The target is the YjeF N-terminal domain of Nnr, a bifunctional NAD(P)H-hydrate repair enzyme from Synechocystis sp. The site spans several helices and the neighbouring strands and loops, and the binder is a 119-residue nanobody.

Target sequence: MQEIENWLFTQGMPVAALMEKAALQTAQRLLTLYPLSTYPRIGVVVGPGHNGGDGLVVARELKLQGYQVQVLQPLDKLKPLTQNHVDYGKSLGIPWVDGVQALAHCDLIIDALFGVGLTRLITGAIADLITTINNLPIPVVSIDLPSGIETDTGEILGVAVEADRSFCLGLWKRAYFQDRALAHLGQTELLGIGLPPQAIA

Starting nanobody: QVQLQESGGGLVQAGGSLRLSCAASGYSISDLSTGWYRQAPGKEREFVAAIFSDDDKYYADSVKGRFTISRDNAKNTVYLQMNSLKPEDTAVYYCAATLRSGGRSKYYWGQGTQVTVSS

The predicted pose of the binder on its target:
Amino acid sequence: MQEIENWLFTQGMPVAALMEKAALQTAQRLLTLYPLSTYPRIGVVVGPGHNGGDGLVVARELKLQGYQVQVLQPLDKLKPLTQNHVDYGKSLGIPWVDGVQALAHCDLIIDALFGVGLTRLITGAIADLITTINNLPIPVVSIDLPSGIETDTGEILGVAVEADRSFCLGLWKRAYFQDRALAHLGQTELLGIGLPPQAIA
Amino acid sequence: QVQLQESGGGLVQAGGSLRLSCAASGYSISDLSTGWYRQAPGKEREFVAAIFSDDDKYYADSVKGRFTISRDNAKNTVYLQMNSLKPEDTAVYYCAATLRSGGRSKYYWGQGTQVTVSS
């Protein structure tokens, strides 16, 4: 998947444009599966990379649809595109919250901490946050991969989010077919992001 | 199948105390993450306190220092000790539990117990 995305970017597809496509597809499915009338309060947990950027675009789209959205951002050093989406989300009045108990008030949690390319063990405060998410009586949806799952092997890198639903973006990651990841994936769905056939071949 | 039954609610004067109980059946409370939520009329459901399966405890800021969550595994019961009660604590209190096991996460809710704090 990463090589396919790199090919798209070298052929002129802007990173920001692909993020918008992926996040808009995700937001549309969330509107159907988790309607405002039942799930008005959304907590979005965002990481420093482009998975966090996807989460922030989703947060924006849900806010625009009338959901009560809040963002939990445990790491301050962000990729530039992700920082742009933080700035825009704040400009729209989306609150940034501290502390894990803010998540306990939500009707749905969106996991956008880490996606493709995670290789280090999750420890410390981030591991504690994931443990809290897994212990709350609140449904969890993961963007691209449950945070803490290695993209190809499905290995649990210290701790991983136990999602109720995982939206795989573009192409199935190999982790989706690994027995060791199954307990964390929940219900899985592939969301199309408009990949051309020549990028896949 | 996990079932949760709350008890111990009632009418109490401001400054008073109540202890809520959440008795579990169908599963060992020692393997569940359990918490208390409350909902006042016309308001959204609010987190109160949680005790996770590893005994870590969490409290909402509005109750920290006044409420204490605990677990008695022999009675398969979780408690919420509520001290220094205020009229703002008036609500229906719900016990909730989470069982995450092998991609079959389950959420369980009790039916609620009324707490009314008069001024």
């Amino acid at each position: 998947m990463q090589e396919i995305e790199n090919w798209l970017f070298t052929q002129g597809m802007p990173v920001a444009a692909l993020m918008e496509k992926a996040a808009l597809q995700t937001a549309q499915r969330l509107l159907t599966l988790y309607p405002l009338s039942t799930y008005p309060r959304i907590g979005v947990v965002v990481g420093p990379g482009h998975n966090g950027g996807d989460g922030l675009v989703v947060a924006r789209e849900l806010k625009l649809q009338g959901y009560q959205v809040q963002v939990l951002q445990p790491l301050d050093k962000l990729k530039p595109l992700t920082q742009n989406h933080v700035d825009y989300g704040k400009s729209l009045g989306i609150p940034w919250v501290d502390g894990v108990q803010a998540l306990a008030h939500c009707d749905l949690i969106i996991d956008a901490l880490f996606g493709v390319g995670l290789t280090r063990l999750i420890t410390g405060a981030i591991a504690d946050l994931i443990t809290t998410i897994n212990n709350l009586p609140i449904p969890v949806v993961s963007i691209d991969l449950p945070s803490g799952i290695e993209t190809d092997t499905g290995e649990i890198l210290g701790v991983a989010v136990e999602a109720d639903r995982s939206f795989c973006l573009g192409l199935w990651k190999r982790a989706y077919f690994q027995d060791r990841a199954l307990a964390h994936l929940g219900q899985t769905e592939l969301l199309g992001i408009g990949l051309p056939p020549q990028a896949i071949a | 199948q996990v079932q949760l039954q709350e008890s111990g609610g009632g009418l109490v004067q401001a400054g008073g105390s109540l202890r809520l109980s959440c008795a579990a059946s169908g599963y060992s409370i020692s393997d569940l993450s359990t918490g208390w939520y409350r909902q006042a009329p016309g308001k959204e459901r609010e987190f109160v306190a949680a005790i996770f399966s590893d005994d870590d405890k969490y409290y909402a800021d509005s109750v920290k220092g006044r409420f204490t969550i605990s677990r008695d595994n022999a009675k398969n019961t979780v408690y919420l000790q509520m001290n220094s009660l205020k009229p703002e604590d008036t609500a229906v209190y719900y016990c909730a539990a989470t069982l995450r096991s092998g991609g079959r996460s389950k959420y369980y809710w009790g039916q609620g117990t009324q707490v009314t704090v008069s001024s």

All structures and outcomes here come from computational prediction, with nothing measured. Residues are numbered sequentially along each chain, not by an antibody scheme. Each step mutates the running best, initially the starting nanobody.

Would passing over R100Y mean missing a better predicted binder?

Result: No, predicted binding declines sharply. In CDR3, R100 hydrogen-bonds to the backbone of target N134, L136 and E162 and forms a salt bridge with target D164. With tyrosine there, the nanobody cannot be placed reliably, which suggests that arginine's reach, charge and hydrogen bonding help anchor it.

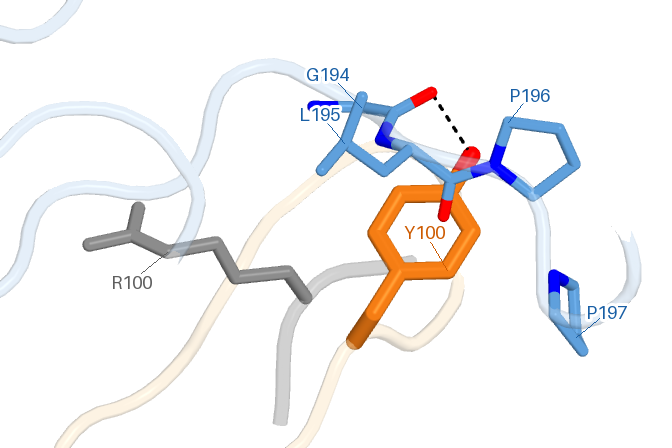
R100Y near target G194, L195, P196 and P197, with the old binder laid onto the new pose, the old side chain gray, the new one orange and target residues blue. The close-ups each come from a single predicted structure, whose polar contacts are dashed; the description keeps to bonds found in a majority of the models.

Does Y58L reduce the binder's predicted affinity?

Result: No, it raises it in the model. This CDR2 position trades tyrosine's contact with target V100 for leucine's with target Q101. The smaller, branched side chain may fit this helical surface better. Y58L joins the running best.

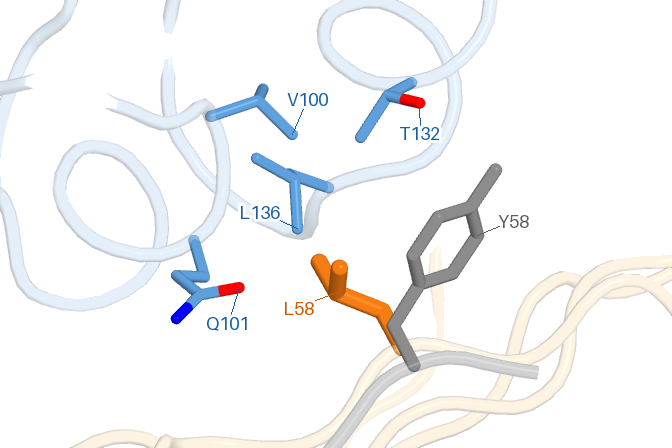
Y58L beside target V100, Q101, T132 and L136.

Is predicted binding better after D55G, or not?

Result: Not better; it is about the same. Neither residue at this CDR2 position keeps a hold on the target, and some reshuffling of contacts around target N135 to P137 makes little net difference. D55 stays.

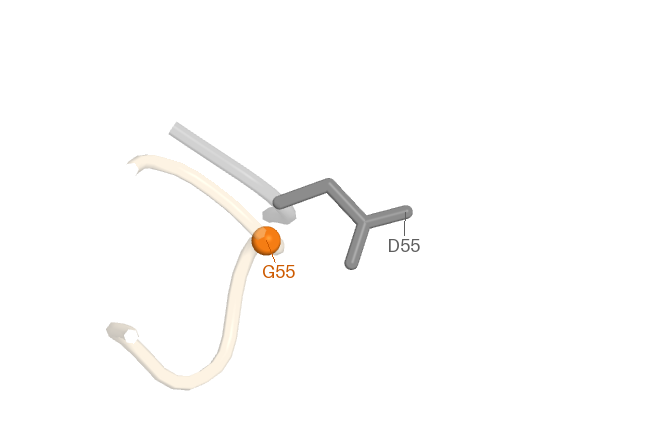
D55G, with no target residue close enough to be drawn.

Do Y59H and T98F together help or hurt?

Result: They hurt predicted binding. In CDR3, T98 hydrogen-bonds to the backbone of target N135 and L136, whereas phenylalanine only rests against them and P137. Binder Y37 also loses its bond to target A104. CDR2 position 59 grazes target Q101 either way, so lost hydrogen bonding is a plausible cause, though neither mutation is tested alone.

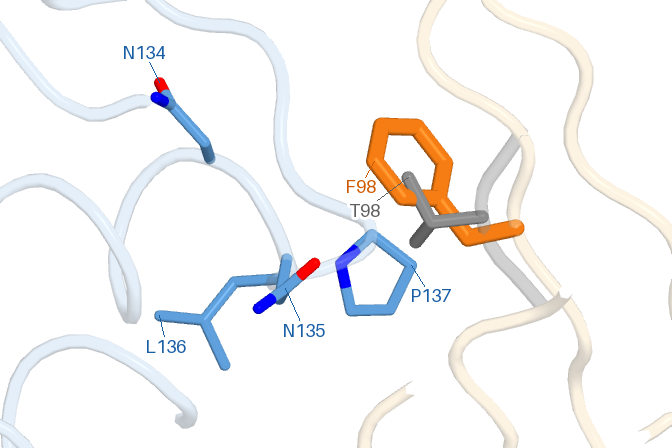
T98F beside target N134, N135, L136 and P137.

Does R100A improve complementarity with the target?

Result: No, modelled binding worsens. Alanine merely brushes target N135, giving up arginine's backbone hydrogen bonds and its salt bridge to target D164. Since a small replacement suffers as well as a bulky one, the arginine itself appears to matter.

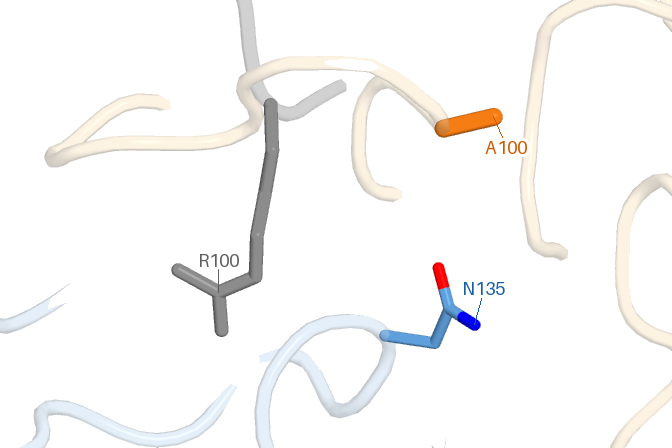
R100A near target N135, with the old binder laid onto the new pose.

Do T98K and S101I leave predicted affinity as it is?

Result: No, predicted affinity increases. K98 bonds to the backbone of target N134 and lies against P137, replacing threonine's contacts with N135 and L136. Binder R100 shifts from target N134 and L136 to the backbone of A163 and A183, and gains a salt bridge with E162. Its CDR3 neighbour at 101 has no lasting contact before or after. The rearranged polar network may explain the gain, but credit belongs to the pair, and both are carried forward.

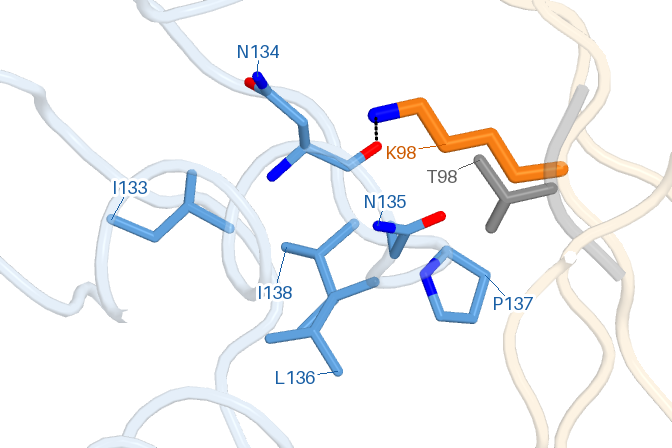
T98K beside target residues I133 through I138.

Would skipping R100Y with S105Y mean missing a better predicted binder?

Result: No, computed binding declines. In CDR3, Y105 gains a hydrogen bond to target E162 and contacts D164, which serine only skims. Y100, however, just leans on target A183, without arginine's backbone bonds or salt bridge. The new contacts seem not to cover that loss.

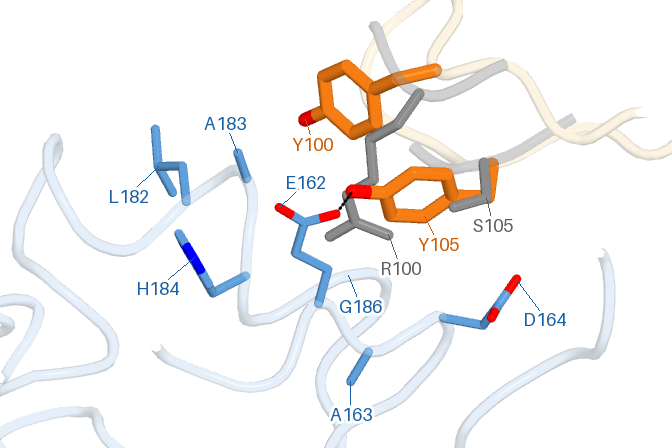
R100Y and S105Y near target E162, A163, D164 and A183.

Do G102R, S105N and K106Y reduce predicted affinity?

Result: No, they leave it about where it is in the model. Of these CDR3 residues, only N105 engages the target steadily, hydrogen-bonding to D164. Binder R100 meanwhile loses its salt bridge to target E162, so gains and losses may cancel. None of the mutations is kept.

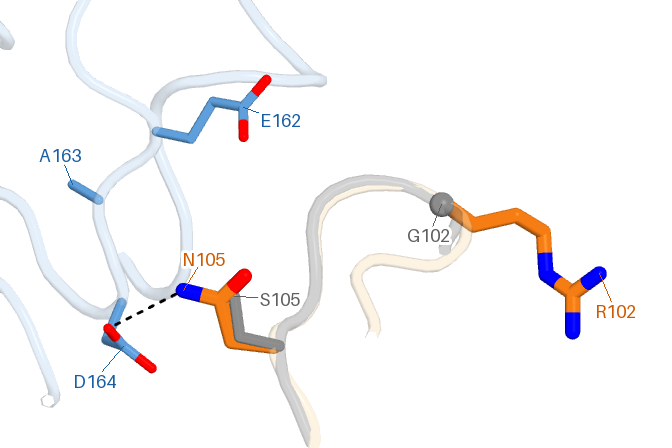
S105N and G102R with target E162, A163 and D164.

Is binding expected to be better after R104N and Y107M, or not?

Result: No, it is expected to be worse. In CDR3, Y107 lies along target P137, I138 and P139 and hydrogen-bonds to D164. Methionine keeps the nonpolar contacts but loses target D164, while N104 gives up only a glancing touch on target Q187. Losing tyrosine's ring and hydroxyl is the likelier cause, though this step does not isolate it.

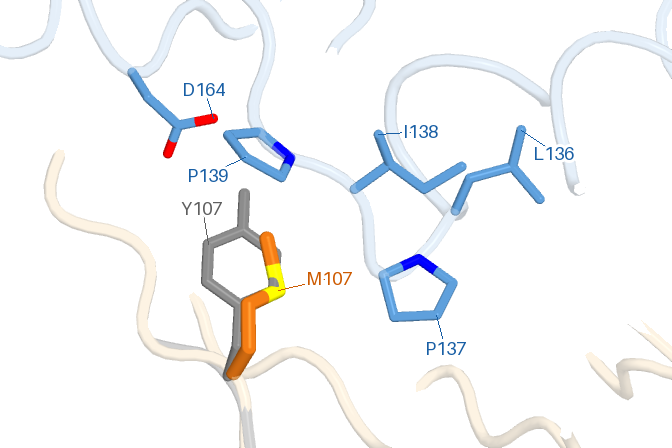
Y107M beside target P137, I138, P139 and D164.

Does the combination of L58H, R100Y and R104H help or hurt?

Result: It hurts modelled binding. H58 contacts target V100 instead of Q101, and H104 has no stable partner. Y100 does hydrogen-bond to the backbone of target A163, A183 and H184, but brings no positive charge to this acidic neighbourhood. That, or the loss of leucine, could account for the decline.

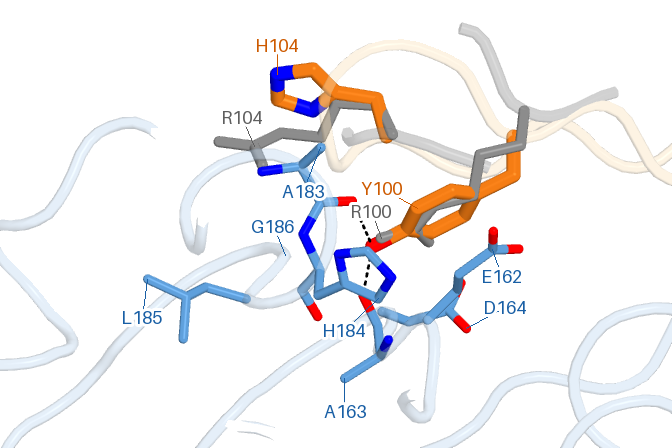
R100Y and R104H with target E162, A163, A183 and H184.

Do L58Y and Y107D improve the fit at the interface?

Result: No, predicted binding worsens greatly. L58Y undoes the earlier favorable mutation, returning the contact to target V100. Aspartate at binder position 107 keeps only target P137, losing I138, P139 and D164. A short, charged side chain probably suits this nonpolar stretch poorly, especially with an acid alongside.

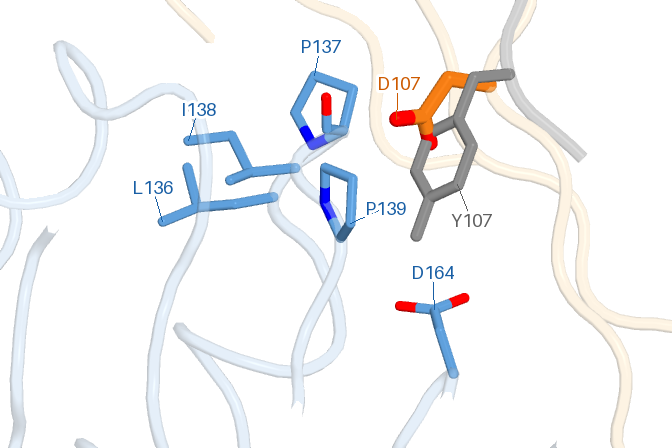
Y107D beside target P137, I138, P139 and D164.

Do L32M and S105N leave predicted affinity intact?

Result: Yes, it is essentially intact in the model. CDR1 position 32 makes no consistent contact in either form. N105 hydrogen-bonds to target D164 and the backbone of E162, while binder R100 again loses its salt bridge. The added bonds bring no net benefit, and the running best stays as it is.

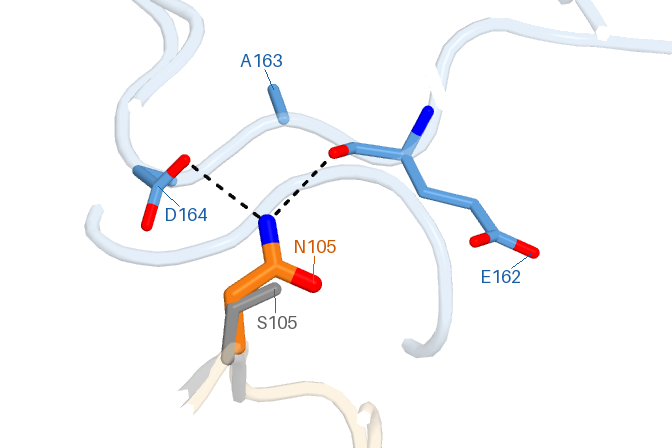
S105N beside target E162, A163 and D164.

Would leaving out A97V with G103F mean missing a better predicted binder?

Result: No, predicted binding drops. In CDR3, position 97 stays at the fringe of target P137, while F103 settles against target L182 and A183, which glycine hardly reaches. Binder R100 loses its salt bridge, but other steps tolerate that, so the contacts do not clearly explain the decline.

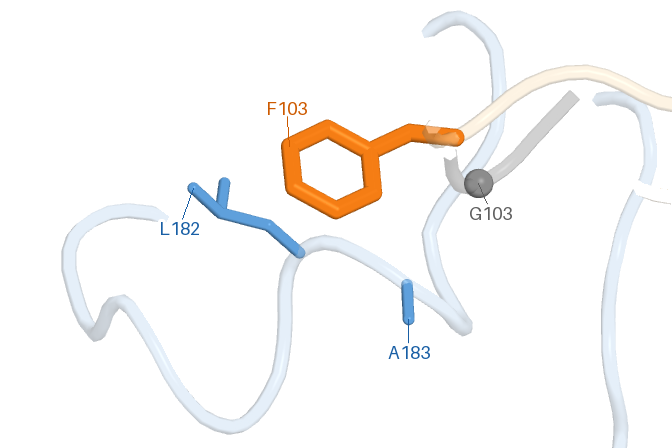
G103F beside target L182 and A183.

Do F52G and R100E reduce computed affinity?

Result: Yes, computed affinity falls. Glycine removes the CDR2 ring that covers target T132 and N135. E100 loses arginine's backbone bonds and puts a negative charge near target E162. Lost packing and charge repulsion may both contribute.

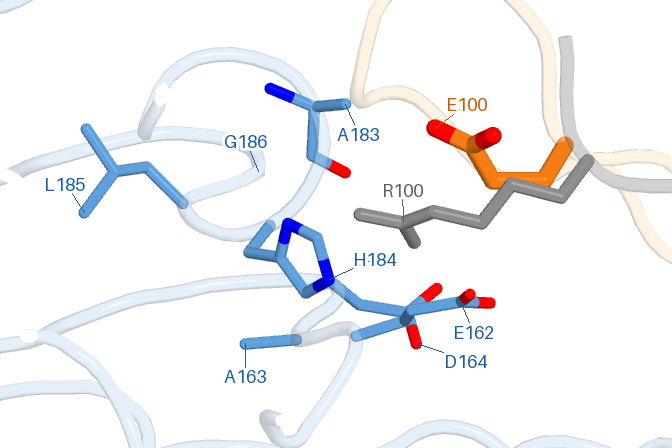
R100E near target E162, A163, D164 and A183.

Is predicted binding better after D31E, S53R and G102Y, or not?

Result: Better, yes, by prediction. In CDR2, S53 scarcely meets target N135, whereas R53 hydrogen-bonds to it through both backbone and side chain and forms a salt bridge with target E162. Binder R100 loses its own bridge to that residue. Positions 31 in CDR1 and 102 in CDR3 have no regular contact before or after, so R53 is the likeliest contributor, although it is not tested alone. All three mutations are kept.

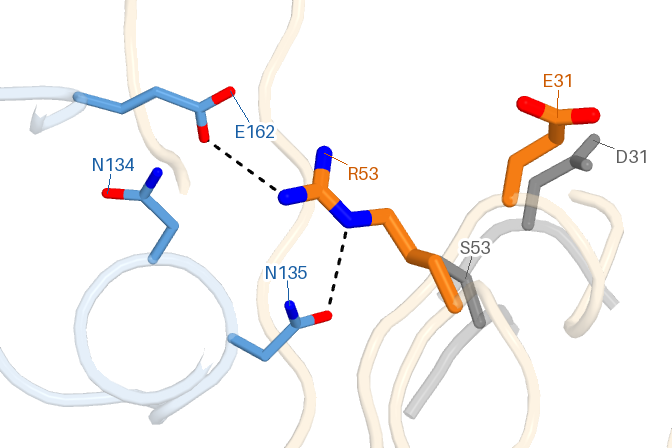
S53R and D31E with target N134, N135 and E162.

The overall best design carries D31E, S53R, Y58L, T98K, S101I and G102Y. It is predicted to bind far better than the starting nanobody, with a confidently modelled interface.

Final nanobody: QVQLQESGGGLVQAGGSLRLSCAASGYSISELSTGWYRQAPGKEREFVAAIFRDDDKLYADSVKGRFTISRDNAKNTVYLQMNSLKPEDTAVYYCAAKLRIYGRSKYYWGQGTQVTVSS

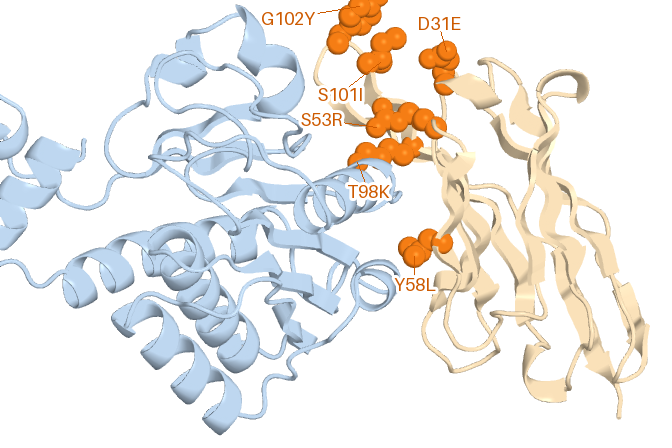
The whole final complex, with the target pale blue, the binder pale orange and the side chains that differ from the start as orange spheres.

What does this target want from a binder?

The predictions favor long, positively charged hydrogen-bond donors facing target E162 and the accessible backbone around N134, A163 and A183. Binder R100 has the strongest support, since every design replacing it fares worse, even though its salt bridge is dispensable. K98 and R53 fit the same theme, but each arrives with other mutations.

For packing, the predictions favor leucine at binder position 58 against target Q101. Combined mutations also suggest keeping Y107 across target P137 to P139 and D164, and F52 on target T132 and N135. The binder's framework supplies contacts that no step tests: Y37 and F47 around target A104 and H105, E44 pairing with target R41, and R45 with target D107.

The predictions argue against alanine or tyrosine at binder position 100 and, less directly, against acids at 100 or 107, methionine at 107, glycine at 52 and phenylalanine at 98 or 103. Extra contacts alone are no guide, as the designs with added hydrogen bonds at binder position 105 show no predicted gain.